Biochemist: A tyrosine sits between a valine and an aspartate on one strand of our target, an SCP2 sterol-binding domain-containing protein from Actinomycetes. The binder is a nanobody, numbered sequentially along its chain rather than by an antibody scheme.

The target sequence is: MGESKPVFGTLGFYVAMAEALNADPEWAERGKALEATMIYAYGEPINRYFYMRFEGGKVYDVTELSSLEERAAQFVVSGTGESWRAVMQKEVKPATAMATGKLKVKGKQTYLLKNMGAFTRILDVMTSLDPVYE

The starting nanobody is: QVQLVETGGGLVQPGGSLRLSCTASGFDFKDYTTTWYRQAPGKQRELVAVIQSSGGQPNYTDSVRGRFTISRDNTKNMVYLQMNSLKPEDTAVYYCNVFGSPSWGQGTQVTVSS

Structural biologist: Every structure and every shift in binding we discuss is computed, not measured. Each candidate is compared with the incumbent, the best design so far. For now that is the starting nanobody, which has no reliable placement on the target.

Biochemist: What happens with Asp31Leu in the nanobody's CDR1, together with Ser53Ala in CDR2?

Structural biologist: The modelled interaction gets weaker. The pair removes a negative charge and a hydroxyl, but neither design docks convincingly, and the two effects cannot be separated.

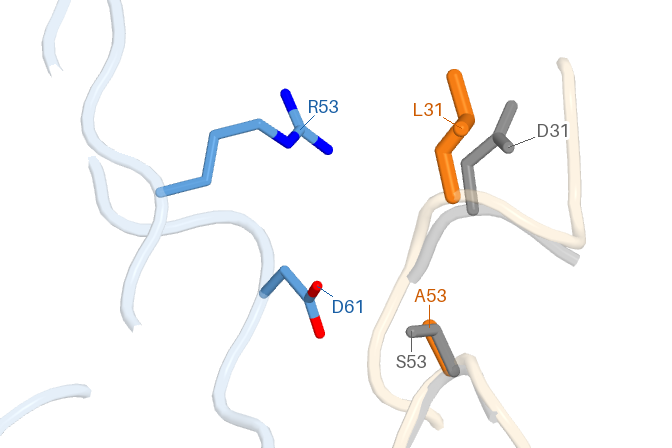
Asp31Leu and Ser53Ala near target Arg53 and Asp61, with the old binder laid onto the new pose, old side chains gray, new ones orange and target residues blue. Only one of the repeated predictions is pictured each time, with dashes for its possible hydrogen bonds; the description keeps to bonds found in a majority of the models.

Biochemist: And Thr33Ile, in CDR1?

Structural biologist: That is expected to hurt. Isoleucine keeps threonine's branched shape while giving up its hydroxyl. With the placement still uncertain, no particular contact can be blamed.

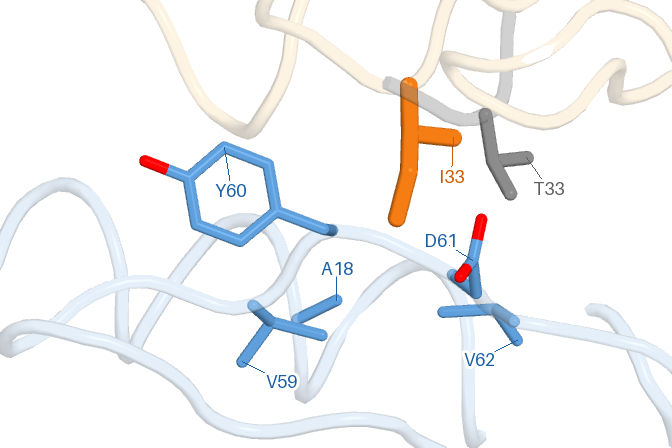
Thr33Ile with target Ala18 and Val59 through Val62.

Biochemist: How does Asn59Ile fare in CDR2?

Structural biologist: The predicted effect is negative. A polar amide becomes a hydrocarbon branch, and the nanobody still finds no definite seat that would tell us why it matters.

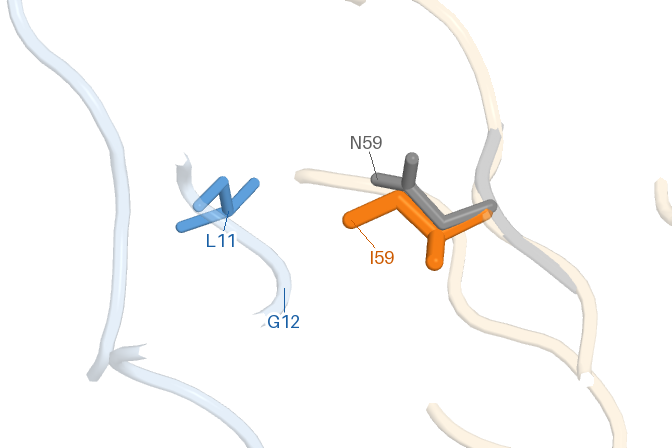
Asn59Ile near target Leu11 and Gly12, with the old binder laid onto the new pose.

Biochemist: What about Ser53Asn, in the same loop?

Structural biologist: The modelled interface deteriorates. Asparagine is still polar, though bulkier than serine. Neither structure is dependable enough to supply a cause.

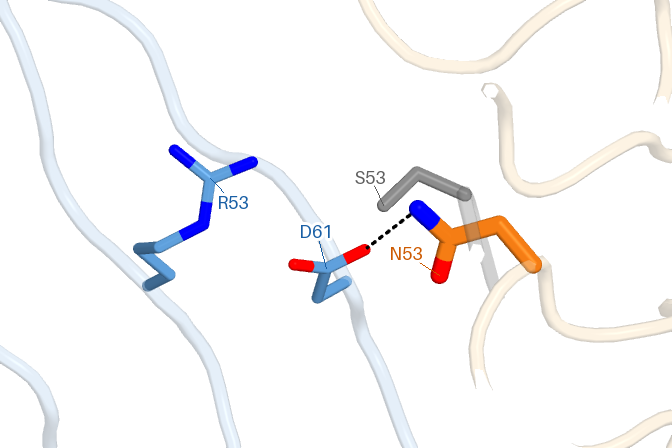
Ser53Asn with target Arg53 and Asp61.

Biochemist: Over in CDR3, what does Phe99Met do?

Structural biologist: Predicted binding is essentially unchanged. A flexible hydrophobic chain replaces an aromatic ring without settling how the proteins meet, and the incumbent stays.

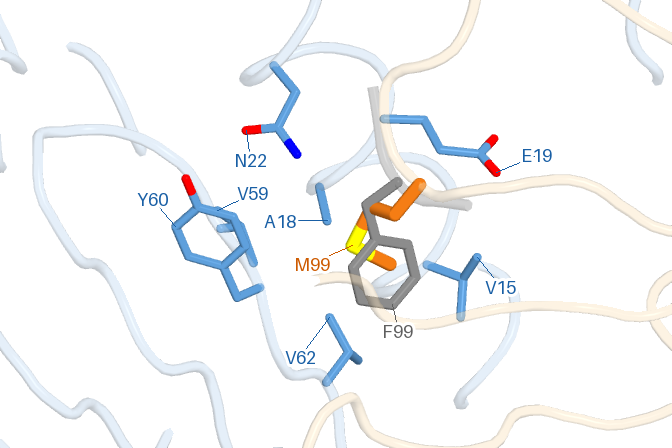
Phe99Met with target Val15, Ala18, Glu19, Val59 and Tyr60.

Biochemist: Does Gln57Tyr in CDR2 make a difference?

Structural biologist: It makes the modelled interaction weaker. Tyrosine is larger and stiffer than glutamine, but the docking remains too doubtful to read an explanation from it.

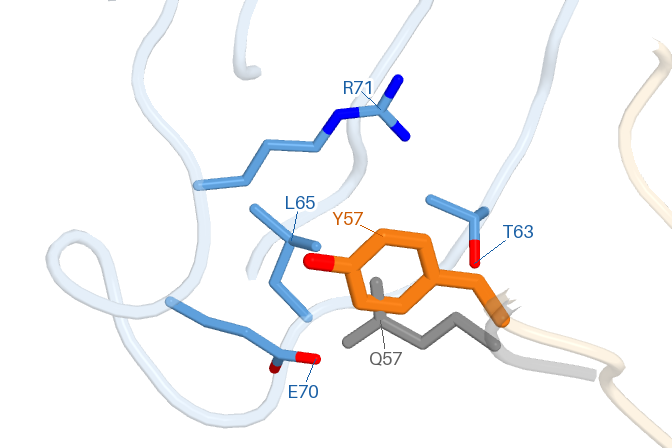
Gln57Tyr with target Thr63, Leu65, Glu70 and Arg71.

Biochemist: And Tyr32Leu, back in CDR1?

Structural biologist: The change is expected to hurt. It takes away an aromatic ring and its hydroxyl, again with no trustworthy contacts to compare.

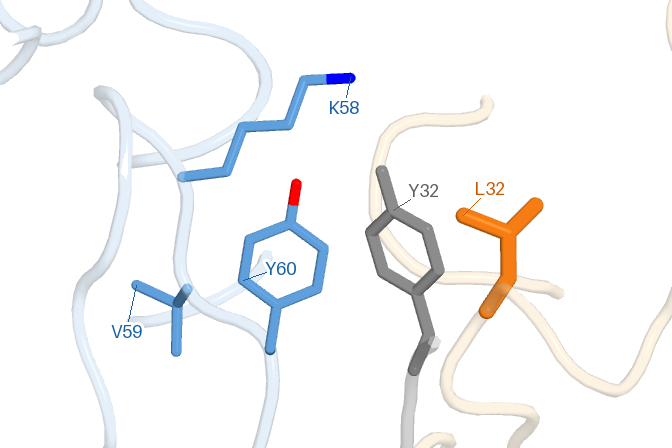
Tyr32Leu with target Lys58, Val59 and Tyr60.

Biochemist: What comes of Gln52Met, in CDR2?

Structural biologist: The modelled interface improves greatly, and the nanobody now has a well-defined position. Its Met52 nestles against the target's Tyr51, Asp61, Thr63 and Arg71. Methionine has roughly glutamine's reach without an amide that needs hydrogen-bond partners. I infer that it suits a patch formed by a tyrosine ring and the carbon portions of polar side chains. This candidate becomes the incumbent.

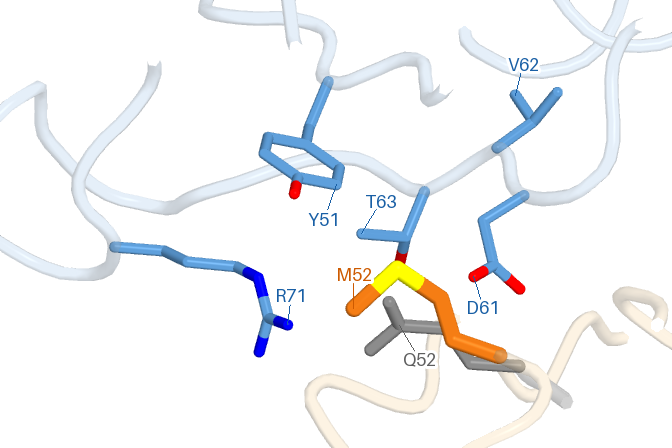
Gln52Met with target Tyr51, Asp61, Val62, Thr63 and Arg71.

Biochemist: With Met52 in place, what does Asp31Arg do in CDR1?

Structural biologist: Its predicted effect is positive. The nanobody's Asp31 rests against target Tyr60, the tyrosine you mention, and its backbone hydrogen-bonds to target Arg53. Arginine preserves both interactions and adds a hydrogen bond to Tyr60, although the nanobody's Phe99 loses touch with target Val15. The new bond may contribute, as may removing a negative charge from the neighborhood of target Glu55. Arg31 is carried forward.

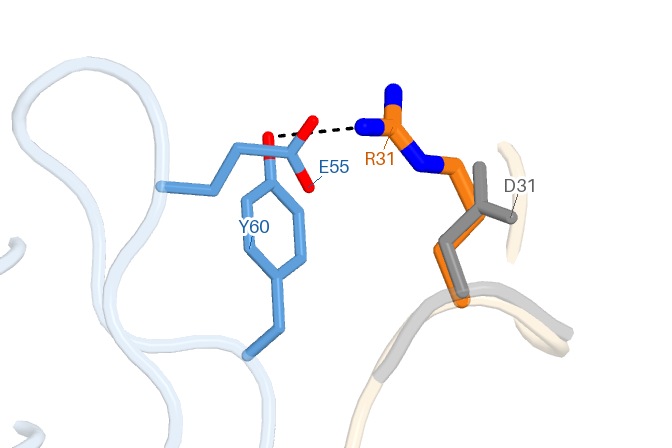
Asp31Arg with target Glu55 and Tyr60.

Biochemist: How about Pro58Asp, in CDR2?

Structural biologist: The modelled interaction gets much weaker. The nanobody's Pro58 only grazes target Thr63, yet with aspartate there the complex loses its reliable placement. So slight a contact cannot explain that. Proline restricts the backbone and may hold the loop in shape, or the added charge may be unwelcome.

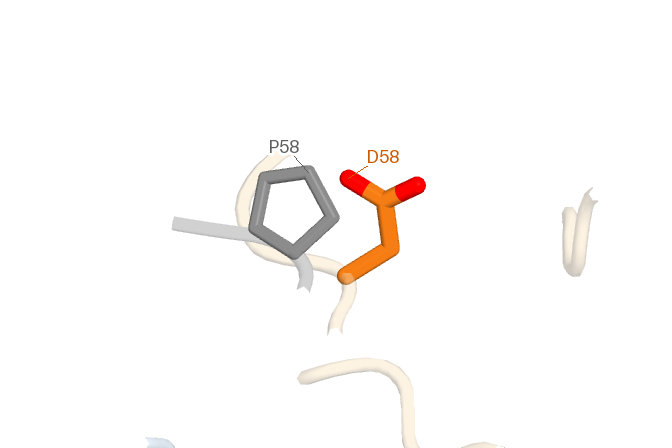
Pro58Asp, with no target residue close enough to be drawn.

Biochemist: What does Ser53Asn do on the present incumbent?

Structural biologist: Here it is expected to hurt badly. The nanobody's Ser53 hydrogen-bonds to target Asp61 through both its backbone and its hydroxyl, whereas asparagine keeps only the backbone bond. The nanobody's Gln57 also lets go of target Arg71, and its Thr33 no longer leans on Asp61. Thr33 gains a bond to the backbone of target Tyr60 and Phe99 returns to Val15, but these evidently do not compensate. A short hydroxyl seems to meet this carboxylate at a distance the longer amide cannot match.

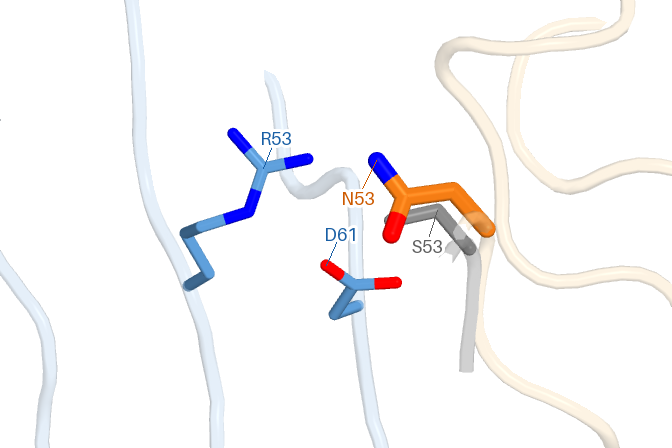
Ser53Asn with target Arg53 and Asp61.

Biochemist: And Thr35Lys, at the end of CDR1?

Structural biologist: The modelled interface deteriorates. The nanobody's Thr35 just brushes target Val15, while lysine reaches a salt bridge with Glu19 on the same helix. Meanwhile, the nanobody's Phe99 gains contact with Val15 and Glu19 and loses it with Val59 and Asp61 on the target strand. The charge pair may be worth less than the strand packing given up, especially as lysine must shed water to form it.

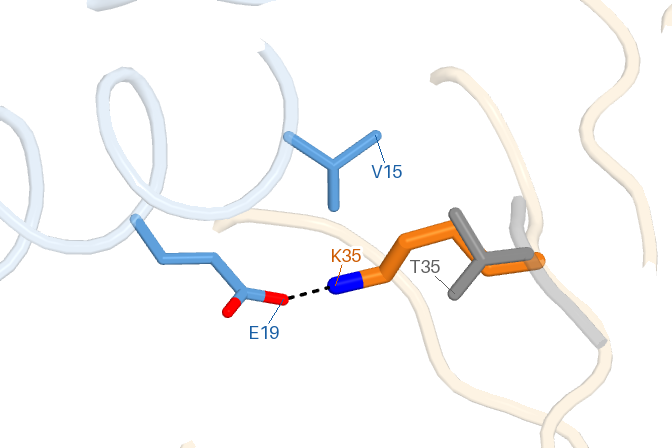
Thr35Lys with target Val15 and Glu19.

Biochemist: What is the outcome for Val50Gly, in CDR2?

Structural biologist: The predicted effect is strongly negative. The nanobody's Val50 sits against both Leu11 on the target helix and Thr63 on the strand, and glycine makes no lasting contact. The nanobody also loses the hydrogen bond from its Tyr37 to target Glu19, along with the packing of Thr33 on Asp61 and of Gln57 on Arg71. Its Asn59 does pick up a bond to Thr63. Removing the valine probably leaves a gap and loosens the surrounding fit.

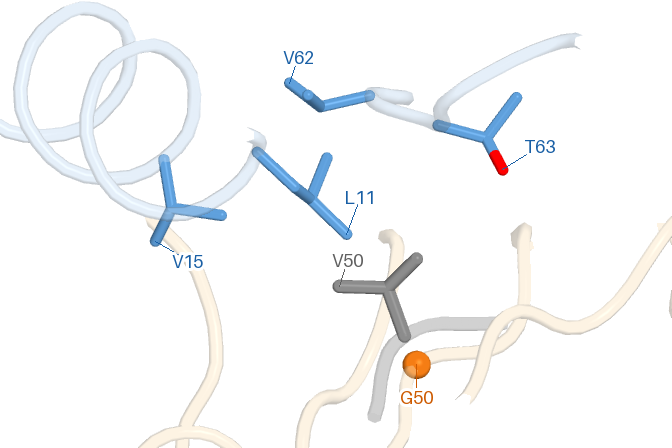
Val50Gly with target Leu11, Val15, Val62 and Thr63.

Biochemist: What about Asn59Phe, in CDR2?

Structural biologist: Modelled binding becomes far weaker. The nanobody's Asn59 lies against target Glu64 and hydrogen-bonds to its backbone. Phenylalanine's ring cannot make that bond, and the candidate has no dependable docking. Since isoleucine is also unfavorable on the starting design, I suspect this position needs a compact polar group.

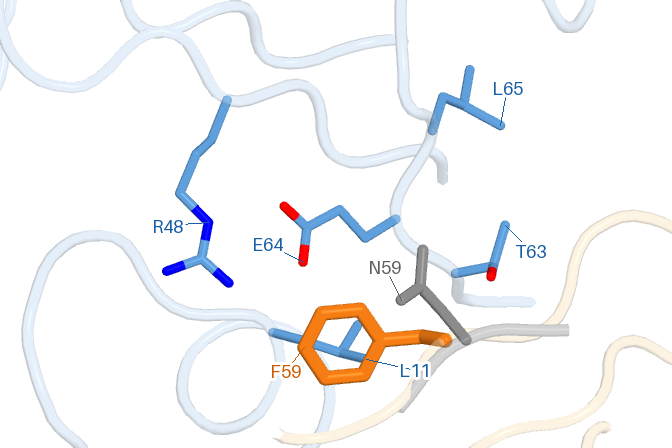
Asn59Phe laid onto the earlier design's pose, near target Leu11, Arg48, Thr63, Glu64 and Leu65.

Biochemist: How do Gln57Ser in CDR2 and Phe99Leu in CDR3 fare together?

Structural biologist: The modelled interaction gets stronger. The nanobody's Gln57 spreads across target Thr63, Leu65, Glu70 and Arg71, bonding to Thr63 through its backbone and to Arg71 through its side chain. Serine gives up the packing, keeps those bonds and adds one to Glu70. A hydroxyl can both donate and accept, which may suit these oppositely charged neighbors.

The nanobody's Leu99 touches the same target residues as phenylalanine does, Ala18 and Val59 through Val62, so a ring appears unnecessary. Its Thr33 also gains contact with Val62. Neither change is tested alone, so the credit belongs to the pair, and both join the incumbent.

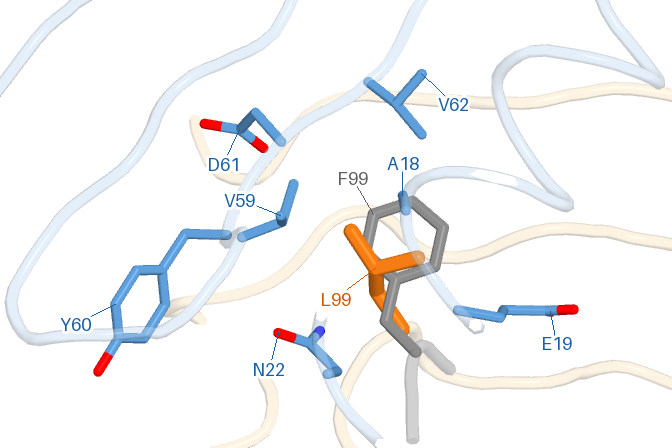
Phe99Leu with target Ala18, Glu19, Asn22 and Val59 through Val62.

Biochemist: What does Thr33Leu do in CDR1?

Structural biologist: The modelled interface deteriorates sharply. The nanobody's Thr33 pairs backbone to backbone with target Tyr60 and rests on Asp61 and Val62. Its backbone and hydroxyl also bond to Asp61, and the hydroxyl reaches the backbone of Val62. Leucine retains the Tyr60 pairing and the packing but loses those other bonds.

Elsewhere, the nanobody's Tyr37 loses its bond to target Glu19, Leu99 slips from Asp61 and Val62 toward Glu19, and Ser57 gains contact with Thr63. Together with the isoleucine result, this suggests that the hydroxyl matters and hydrophobic bulk cannot replace it.

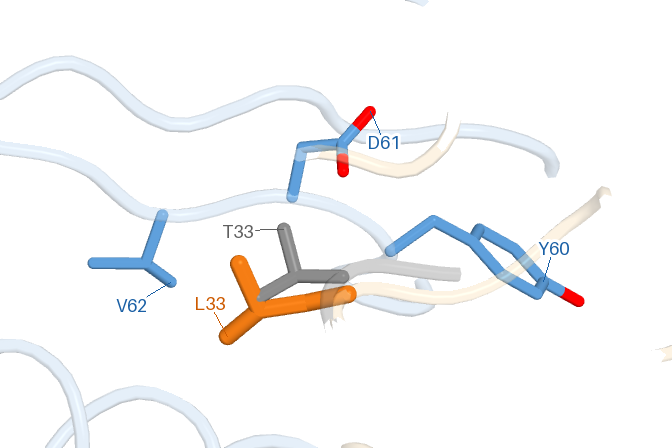
Thr33Leu with target Tyr60, Asp61 and Val62.

Biochemist: And Arg31Gln, in CDR1?

Structural biologist: The predicted effect is about neutral, so the incumbent stays. In this background, the nanobody's Arg31 has a salt bridge to target Glu55 as well as its hydrogen bond to Tyr60. Glutamine loses both, keeping the packing on Tyr60 and the backbone bond to target Arg53. Arginine's advantage over aspartate may therefore owe more to length, or to removing the negative charge, than to its extra bonds. Leucine here comes only alongside Ser53Ala on an unplaced design, so it cannot settle the matter.

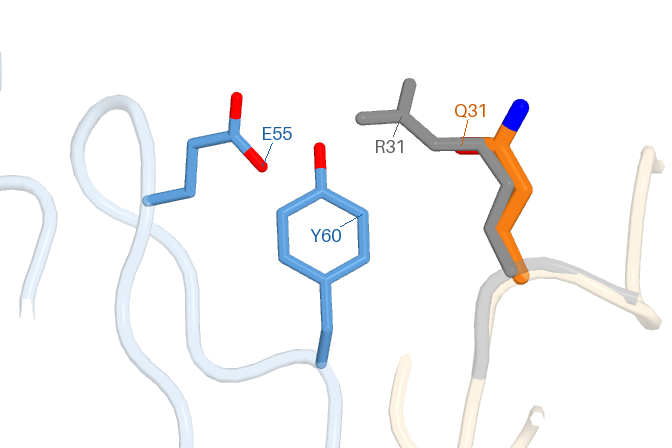
Arg31Gln with target Glu55 and Tyr60.

Biochemist: Which design comes out best overall?

Structural biologist: The one carrying Asp31Arg, Gln52Met, Gln57Ser and Phe99Leu. Its modelled interaction is far stronger than the starting nanobody's, and its interface is predicted with confidence.

Its sequence is: QVQLVETGGGLVQPGGSLRLSCTASGFDFKRYTTTWYRQAPGKQRELVAVIMSSGGSPNYTDSVRGRFTISRDNTKNMVYLQMNSLKPEDTAVYYCNVLGSPSWGQGTQVTVSS

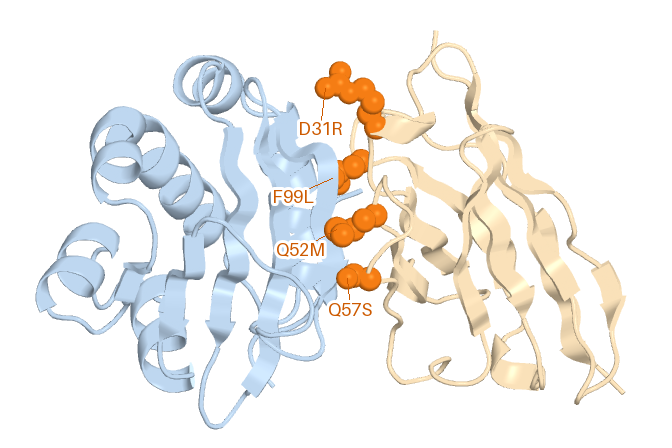
The whole final complex, with the target pale blue, the binder pale orange and the side chains that differ from the start as orange spheres.

Biochemist: So what does this target want from a binder?

Structural biologist: The predictions favor a close fit along the target strand from Val59 to Glu64. On the nanobody, that means small hydroxyl side chains at Thr33 and Ser53 to engage target Asp61, and an amide at Asn59 for the backbone of Glu64. They also favor hydrophobic packing from the nanobody's Met52, the decisive single change, and from Val50, between target helix and strand.

Target Tyr60 is covered by the nanobody's Tyr32 and a long polar residue at 31, either arginine or glutamine. Serine at 57 and leucine at 99 are favored as a pair. The nanobody's framework adds Tyr37 against target Glu19, Leu47 against Leu11, and Gln44 against Glu3 and Ser4.

The predictions argue against hydrophobic replacements at nanobody positions 33 and 59, enlarging Ser53 to asparagine, stripping the side chain from Val50, or exchanging Pro58 for aspartate. They also disfavor lysine at 35, whose salt bridge comes with a loss of packing on the target strand.